# Mutating a minibinder against a DUF1937 family protein

The target, a DUF1937 family protein from Hyphomicrobiales: MTVVSTLTKPLVGLKAAYNVIYLACPYTDPNPSVRKSRFEAATIAAADLIRQGRIVYSPITMTHPIDMVLAGAANTLGSDYWVTFDEAFMVMCSEIVVLKVDGWEKSRGIAREIAYFKKLGKPISYISPNHLAK

The starting binder, 67 residues in four helices: DEEREKFRRMFERMGLTEDNPKAVDAVRESHVKMFRLAGYDVEELKRMSRKEFLDWLLDEFVRLARQ

This is the structural model for those sequences.
Amino acid sequence: MTVVSTLTKPLVGLKAAYNVIYLACPYTDPNPSVRKSRFEAATIAAADLIRQGRIVYSPITMTHPIDMVLAGAANTLGSDYWVTFDEAFMVMCSEIVVLKVDGWEKSRGIAREIAYFKKLGKPISYISPNHLAK
Amino acid sequence: DEEREKFRRMFERMGLTEDNPKAVDAVRESHVKMFRLAGYDVEELKRMSRKEFLDWLLDEFVRLARQ
Repeated sequence: MTVVSTLTKPLVGLKAAYNVIYLACPYTDPNPSVRKSRFEAATIAAADLIRQGRIVYSPITMTHPIDMVLAGAANTLGSDYWVTFDEAFMVMCSEIVVLKVDGWEKSRGIAREIAYFKKLGKPISYISPNHLAK
Repeated sequence: DEEREKFRRMFERMGLTEDNPKAVDAVRESHVKMFRLAGYDVEELKRMSRKEFLDWLLDEFVRLARQ
């Protein structure tokens, strides 16, 4: 049994689209160390939710690696592209879980994502980062 | 189908294509890290060709979209 097979089977065989968590975490910051720290926190939180049996979409799993490859191009994709990309997934998710890393309250992206789920009447919850995987 | 092509076009715009092995390898490493932390055996993800990984990722996004 491989990781790929296991993930594919639970997603296909278990639940309607409304059981997918959108894991929201702020990312954008001029300091690359902050962006990396946010990626790490989001990755740990996503892994914890997956270990609990939840189906999770974590946007930063895509955003950060592409950001690092494009670093010399001044992030040419820009926020408009990532908004469009993430919106394709927000419509599919049944709930949003906000990861409360430092600065999350001031994130325009987080505020937009919360407003989207609130408008649709979908559940919103908040979790604190776990810096040590246990 | 239409959803798979939608995601494929999005991948192209972010440079996630076979022609850009740095982007493919970076995105693979990100997923390997997440699934390994979640307790999965990630060796198959690591062994895939770049084409196989991109196809797998597209198929996963399509499956999510159809849930």

The site is largely helical and nonpolar. It includes the target's N-terminal Val3 and Leu7, a helix bearing Thr43 and Ile50, a stretch from Thr61 to Ile66, and the aromatic Tyr81, Trp82, Phe85 and Phe89.

All structures and effects here come from computational prediction, not measurement. Each mutant is compared with the baseline, the best design up to that point.

## V27Q/K33E

Assuming V27Q/K33E is introduced, is binding predicted to drop?

Yes, sharply. Binder Val27 rests on target Pro65 and Ile66, whereas Gln27 hydrogen-bonds to the backbone of target Met62. Glu33 only grazes target Thr43, which Lys33 lies against, and the binder shifts. The new bond may be poor payment for the lost packing.

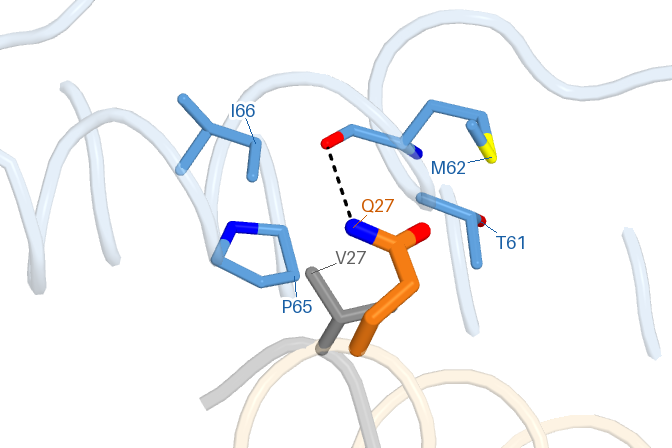
V27Q near target Thr61, Met62, Pro65 and Ile66, with the old side chain gray, the new one orange and target residues blue. The close-ups each come from a single predicted structure, whose polar contacts are dashed; some don't hold up in repeat predictions, and the text doesn't count them.

## F7Y/L45N

Is binding lost with F7Y/L45N?

Yes, predicted binding declines steeply. Binder Tyr7 keeps the contact Phe7 makes with target Phe89, but polar Asn45 gives up Leu45's hold on target Val3. That loss is a plausible cause, though the tyrosine's hydroxyl could also cost something.

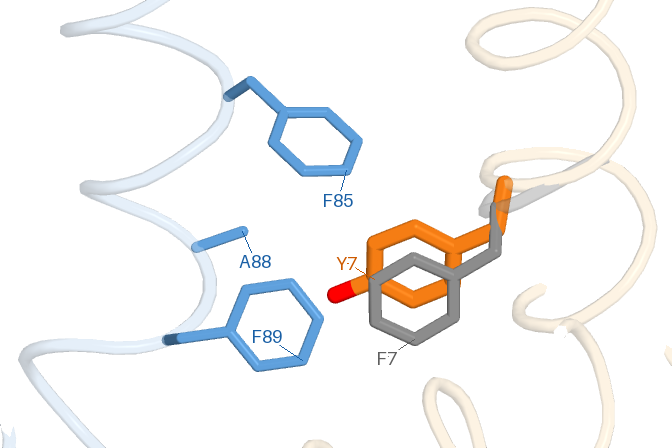
F7Y beside target Phe85, Ala88 and Phe89.

## M14L/F61H

Could you tell me whether M14L/F61H improves affinity?

No, predicted affinity plunges, and the complex cannot be modelled reliably. In the baseline, binder Met14 reaches target Met62, Ile66, Tyr81, Trp82 and Phe85, while binder Phe61 meets target Met62 and Phe89. Shorter leucine and more polar histidine may fill this greasy region poorly.

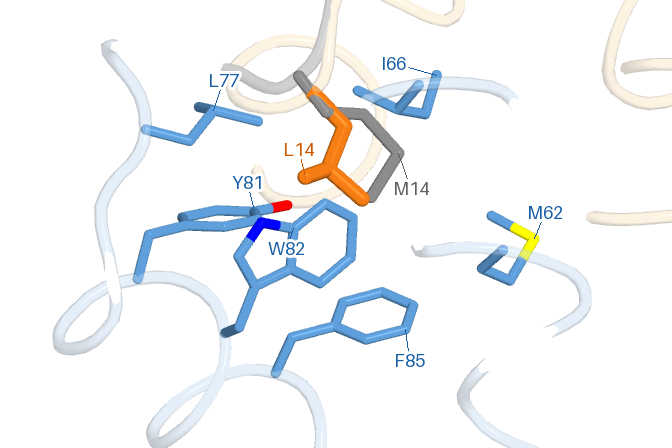
M14L laid onto the baseline pose, with target Met62, Ile66, Tyr81, Trp82 and Phe85.

## S30P/L64Q

What effect does S30P/L64Q have on affinity?

Predicted affinity decreases greatly, with no dependable binding pose. Binder Ser30 normally nestles against target Phe39 and Pro65 and hydrogen-bonds to the Thr61 backbone, and binder Leu64 touches target Val20. Proline may distort the second helix, and glutamine brings polarity to a nonpolar contact.

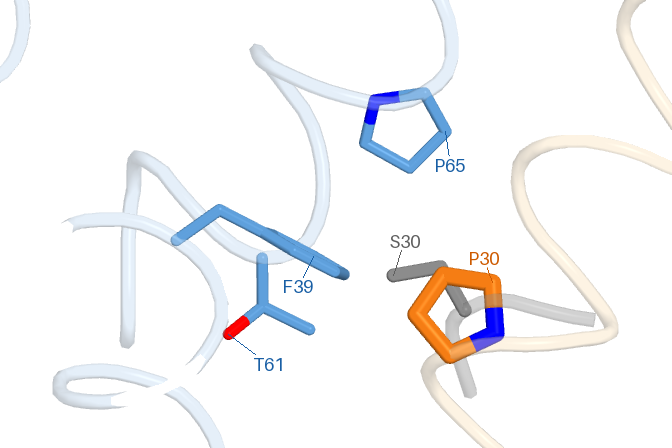
S30P with target Phe39, Thr61 and Pro65.

## A38L/F61R

Does A38L/F61R reduce affinity?

Yes, predicted affinity falls a long way, and the binder's placement becomes uncertain. Binder Ala38 fits against target Ala47 and Ile50, perhaps too closely to admit leucine. Arg61 would put a charge where Phe61 meets target Met62 and Phe89. Either could be responsible.

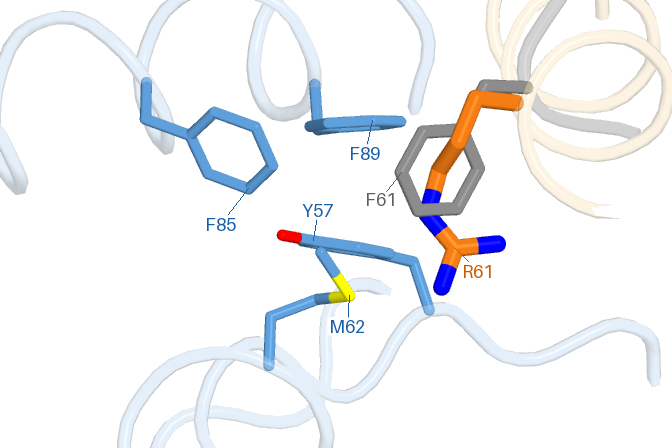
F61R laid onto the baseline pose, near target Tyr57, Met62, Phe85 and Phe89.

## A23I/S30A

Would ordering A23I/S30A give me a better binder?

Yes, it is predicted to be better. Binder Ala23 hardly reaches the target, while the larger Ile23 settles on target Val69. Ala30 loses serine's hydrogen bond but stays against target Phe39 and Pro65. Added nonpolar contact and alanine's liking for helices may both help. This mutant becomes the baseline.

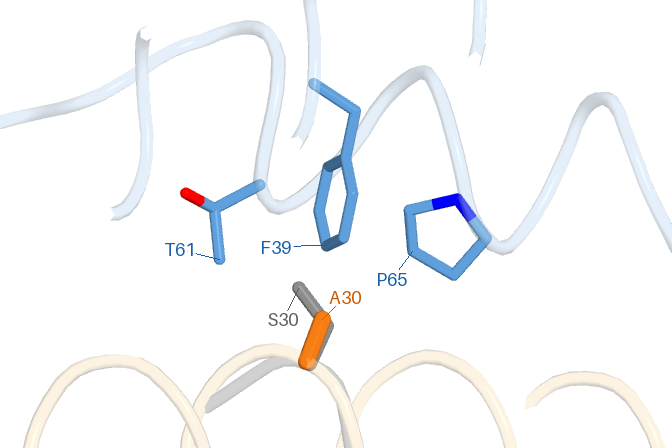
S30A among target Phe39, Thr61 and Pro65.

## L64E

If L64E is introduced, is binding predicted to drop?

Yes, severely, and no trustworthy pose emerges. Binder Leu64 lies against target Val20 and Met92, which offer a carboxylate no partner. With only one mutation involved, this suggests that position 64 needs a nonpolar side chain.

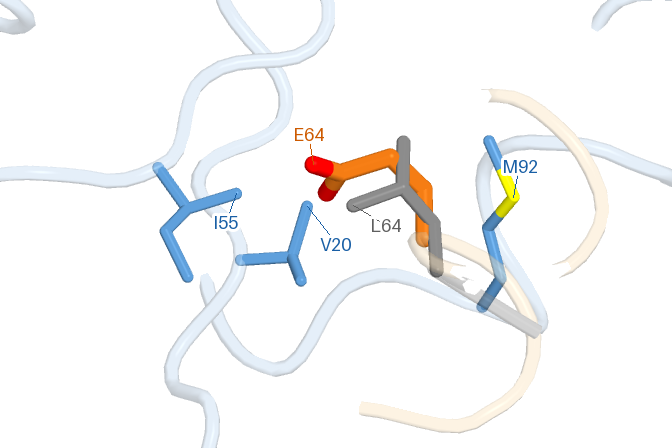
L64E laid onto the baseline pose, with target Val20, Ile55 and Met92.

## M14F/L64M

Is binding lost with M14F/L64M?

No, predicted binding gains. Binder Phe14 gives up Met14's contacts with target Met62 and Ile66 and sits among target Tyr81, Trp82 and Phe85. Binder Met64 keeps target Val20 and Met92 and adds Ile55. Aromatic packing and methionine's flexible reach may both contribute, even though binder Met10 loses a backbone hydrogen bond to target Tyr81. Both mutations join the baseline.

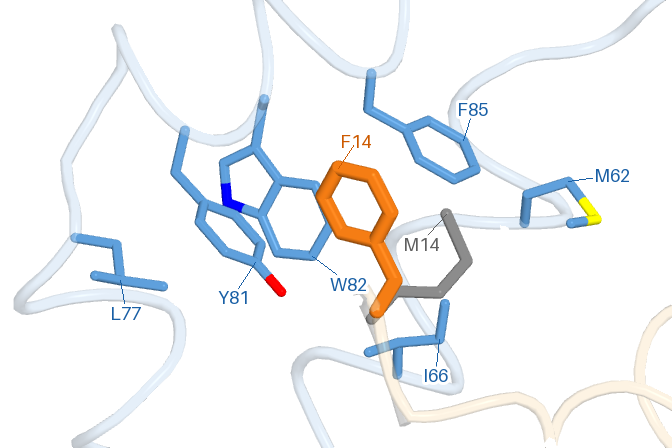
M14F with target Met62, Ile66, Tyr81, Trp82 and Phe85.

## A30S

Can you say whether A30S improves affinity?

No, predicted affinity is about steady. Binder Ser30 restores the hydrogen bond to the backbone of target Thr61 and keeps Phe39 and Pro65 as neighbors. Either small residue seems to serve, so the bond appears optional. Ala30 stays.

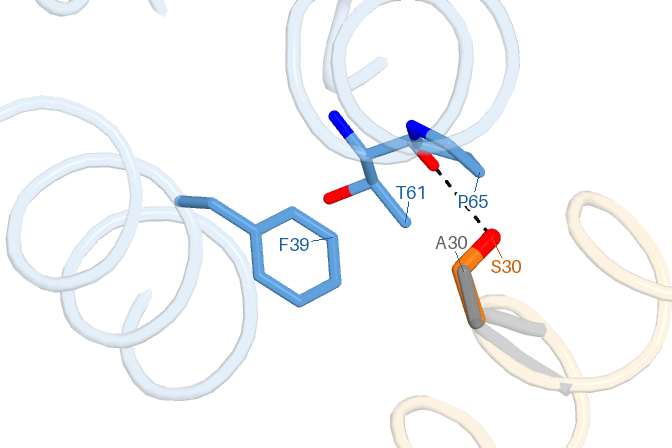
A30S beside target Phe39, Thr61 and Pro65.

## L37Q

How does L37Q affect affinity?

Predicted affinity decreases sharply. Binder Leu37 covers target Ile44, while Gln37 instead touches target Ala47 and makes a backbone hydrogen bond with target Arg51. Binder Ile23 also slips off target Leu70. The new polar contact apparently cannot replace the nonpolar packing.

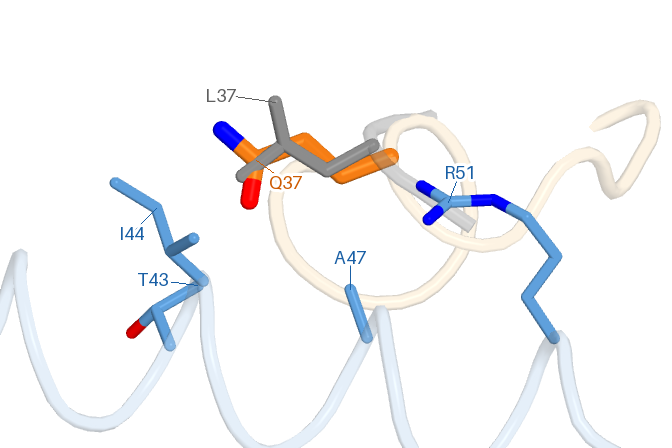
L37Q near target Thr43, Ile44, Ala47 and Arg51.

## Y40E/R63E

Does Y40E/R63E reduce affinity?

Yes, predicted affinity is far lower. Binder Tyr40, in a loop, leans on target Leu7 and Ile50, but Glu40 finds no lasting contact. Neither Arg63 nor Glu63 engages the target steadily here. Losing the ring is the likelier cause, though the added negative charge may matter too.

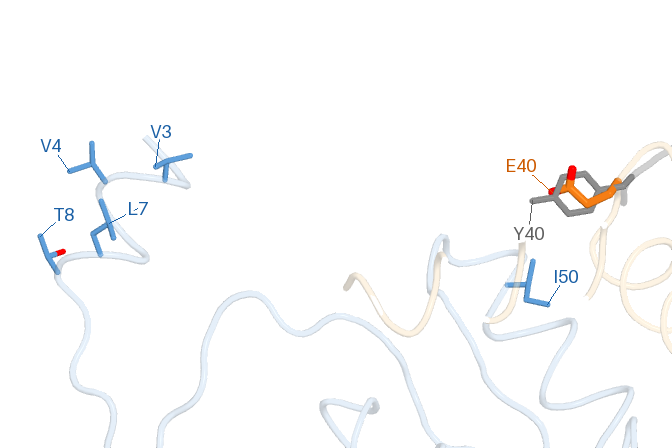
Y40E with target Val3, Val4, Leu7, Thr8 and Ile50.

## R13Q/R63L

Would ordering R13Q/R63L get me a better binder?

No, it is predicted to be worse. Binder Arg13 brushes target Tyr81 and Thr84, and Gln13 merely brushes target Leu77. Binder Leu63 gains a contact with target Val12 that Arg63 lacks. These contacts do not explain the decline.

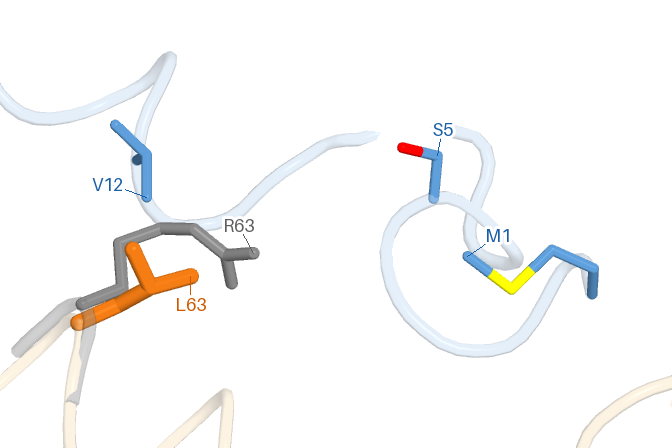
R63L near target Met1, Ser5 and Val12.

## A30P/F61I

Supposing A30P/F61I is introduced, is binding predicted to drop?

Yes, by a wide margin. Binder Pro30 keeps target Phe39 but loses Pro65. Binder Ile61 retains only target Phe89, where Phe61 also reaches Tyr57 and Met62. A strained helix, an underfilled pocket or both could account for the drop.

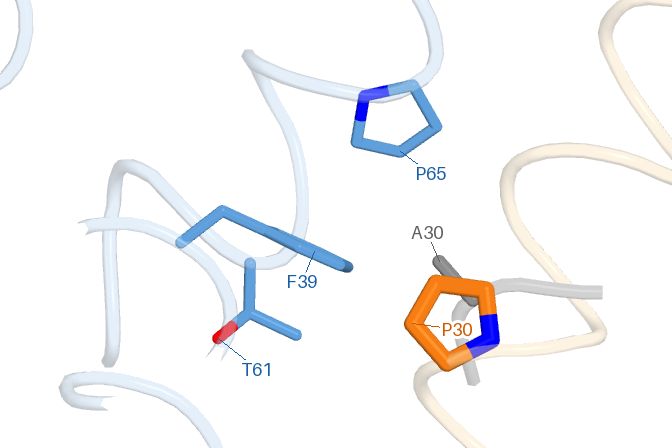
A30P with target Phe39, Thr61 and Pro65.

## K22R/E60Q

Is binding lost with K22R/E60Q?

No, predicted binding is roughly preserved. Binder Lys22 and Glu60 only skim target Val69 and Val4, respectively. Arg22 lies more firmly on Val69 and Gln60 meets target Leu7, but binder Met34 leaves target Thr43 and Ala47. Gains and losses may cancel, and the baseline stands.

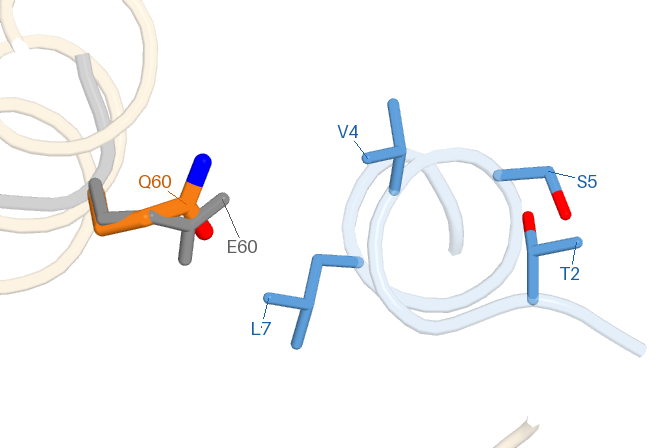
E60Q near target Thr2, Val4, Ser5 and Leu7.

## E60L

Could you tell me whether E60L improves affinity?

Yes, predicted affinity improves. Binder Leu60 presses against target Leu7, where Glu60 only skims Val4, and binder Phe35 picks up target Val3 and Leu7. Glutamine also reaches Leu7 without a net gain in the previous mutant, so leucine's nonpolar character may be what counts. E60L enters the baseline.

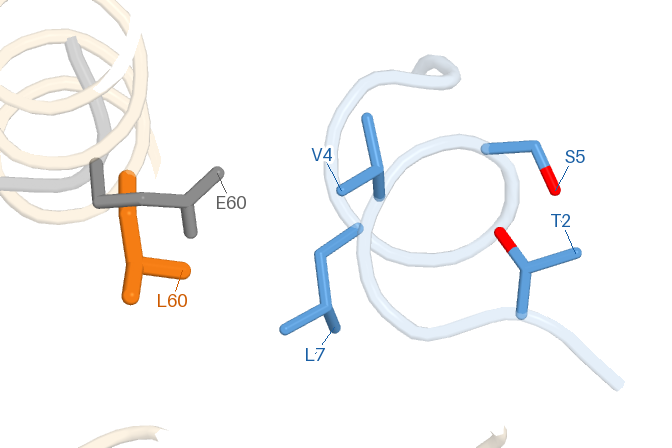
E60L beside target Thr2, Val4, Ser5 and Leu7.

## A26V/A65Q

What is the effect of A26V/A65Q on affinity?

Predicted affinity decreases greatly. Binder Val26 adds target Val69 to Ala26's contact with Pro65, and binder Gln65 touches target Met92 as Ala65 does. However, binder Val27 and Ala30 come off target Pro65, and Ile23 comes off target Leu70. Extra bulk may be lifting the second helix, although neither mutation is tested alone.

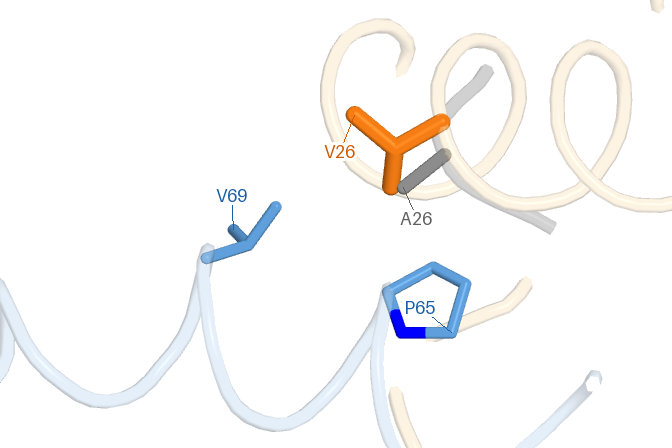
A26V with target Pro65 and Val69.

## L37I/A38L

Does L37I/A38L reduce affinity?

Yes, predicted affinity falls steeply, and the modelled pose is unreliable. In the baseline, binder Leu37 covers target Ile44, and Ala38 tucks against target Ala47 and Ile50. Both mutants carrying Leu38 fare badly, consistent with crowding, but isoleucine's branching near the backbone could also disturb the fit.

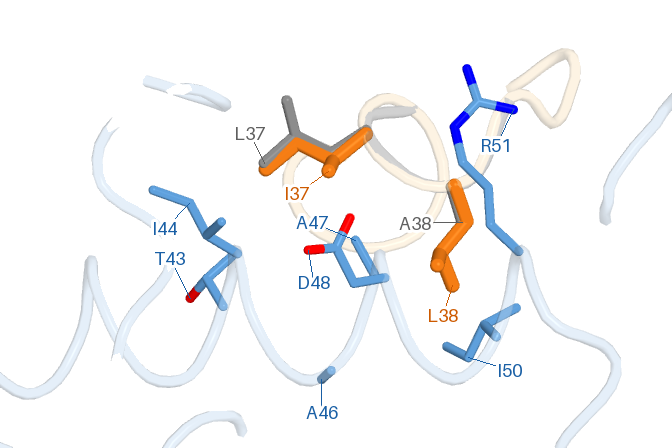
L37I/A38L laid onto the baseline pose, with target Thr43, Ile44, Ala47, Ile50 and Arg51.

## The resulting design

The best design carries M14F/A23I/S30A/E60L/L64M. It is predicted to bind far better than the starting binder, and its interface is modelled with confidence.

Its sequence: DEEREKFRRMFERFGLTEDNPKIVDAVREAHVKMFRLAGYDVEELKRMSRKEFLDWLLDLFVRMARQ

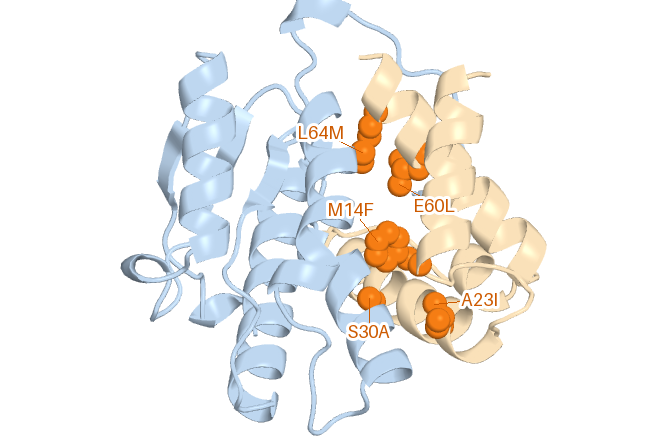
The whole final complex, with the target pale blue, the binder pale orange and side chains that differ from the start as orange spheres.

## What does this target want from a binder?

The predictions favor broad nonpolar coverage. The clearest single-mutation evidence supports binder Leu37 on target Ile44, Leu60 on target Leu7, and a nonpolar residue at 64, where methionine reaches target Val20, Ile55 and Met92.

Paired mutations suggest aromatic rings at binder position 14, against target Tyr81, Trp82 and Phe85, at 61, against target Tyr57, Met62 and Phe89, and at 40, by the target's N-terminus. They also favor keeping binder Ile23 and Val27 along the target's Pro65 to Leu70 stretch, and Leu45 on target Val3.

Where helices approach closely, small side chains are favored: alanine or serine at binder position 30, and probably alanine at 26 and 38. The predictions argue against proline at 30, against charged or polar residues at the established nonpolar contacts, and against trading that packing for a hydrogen bond.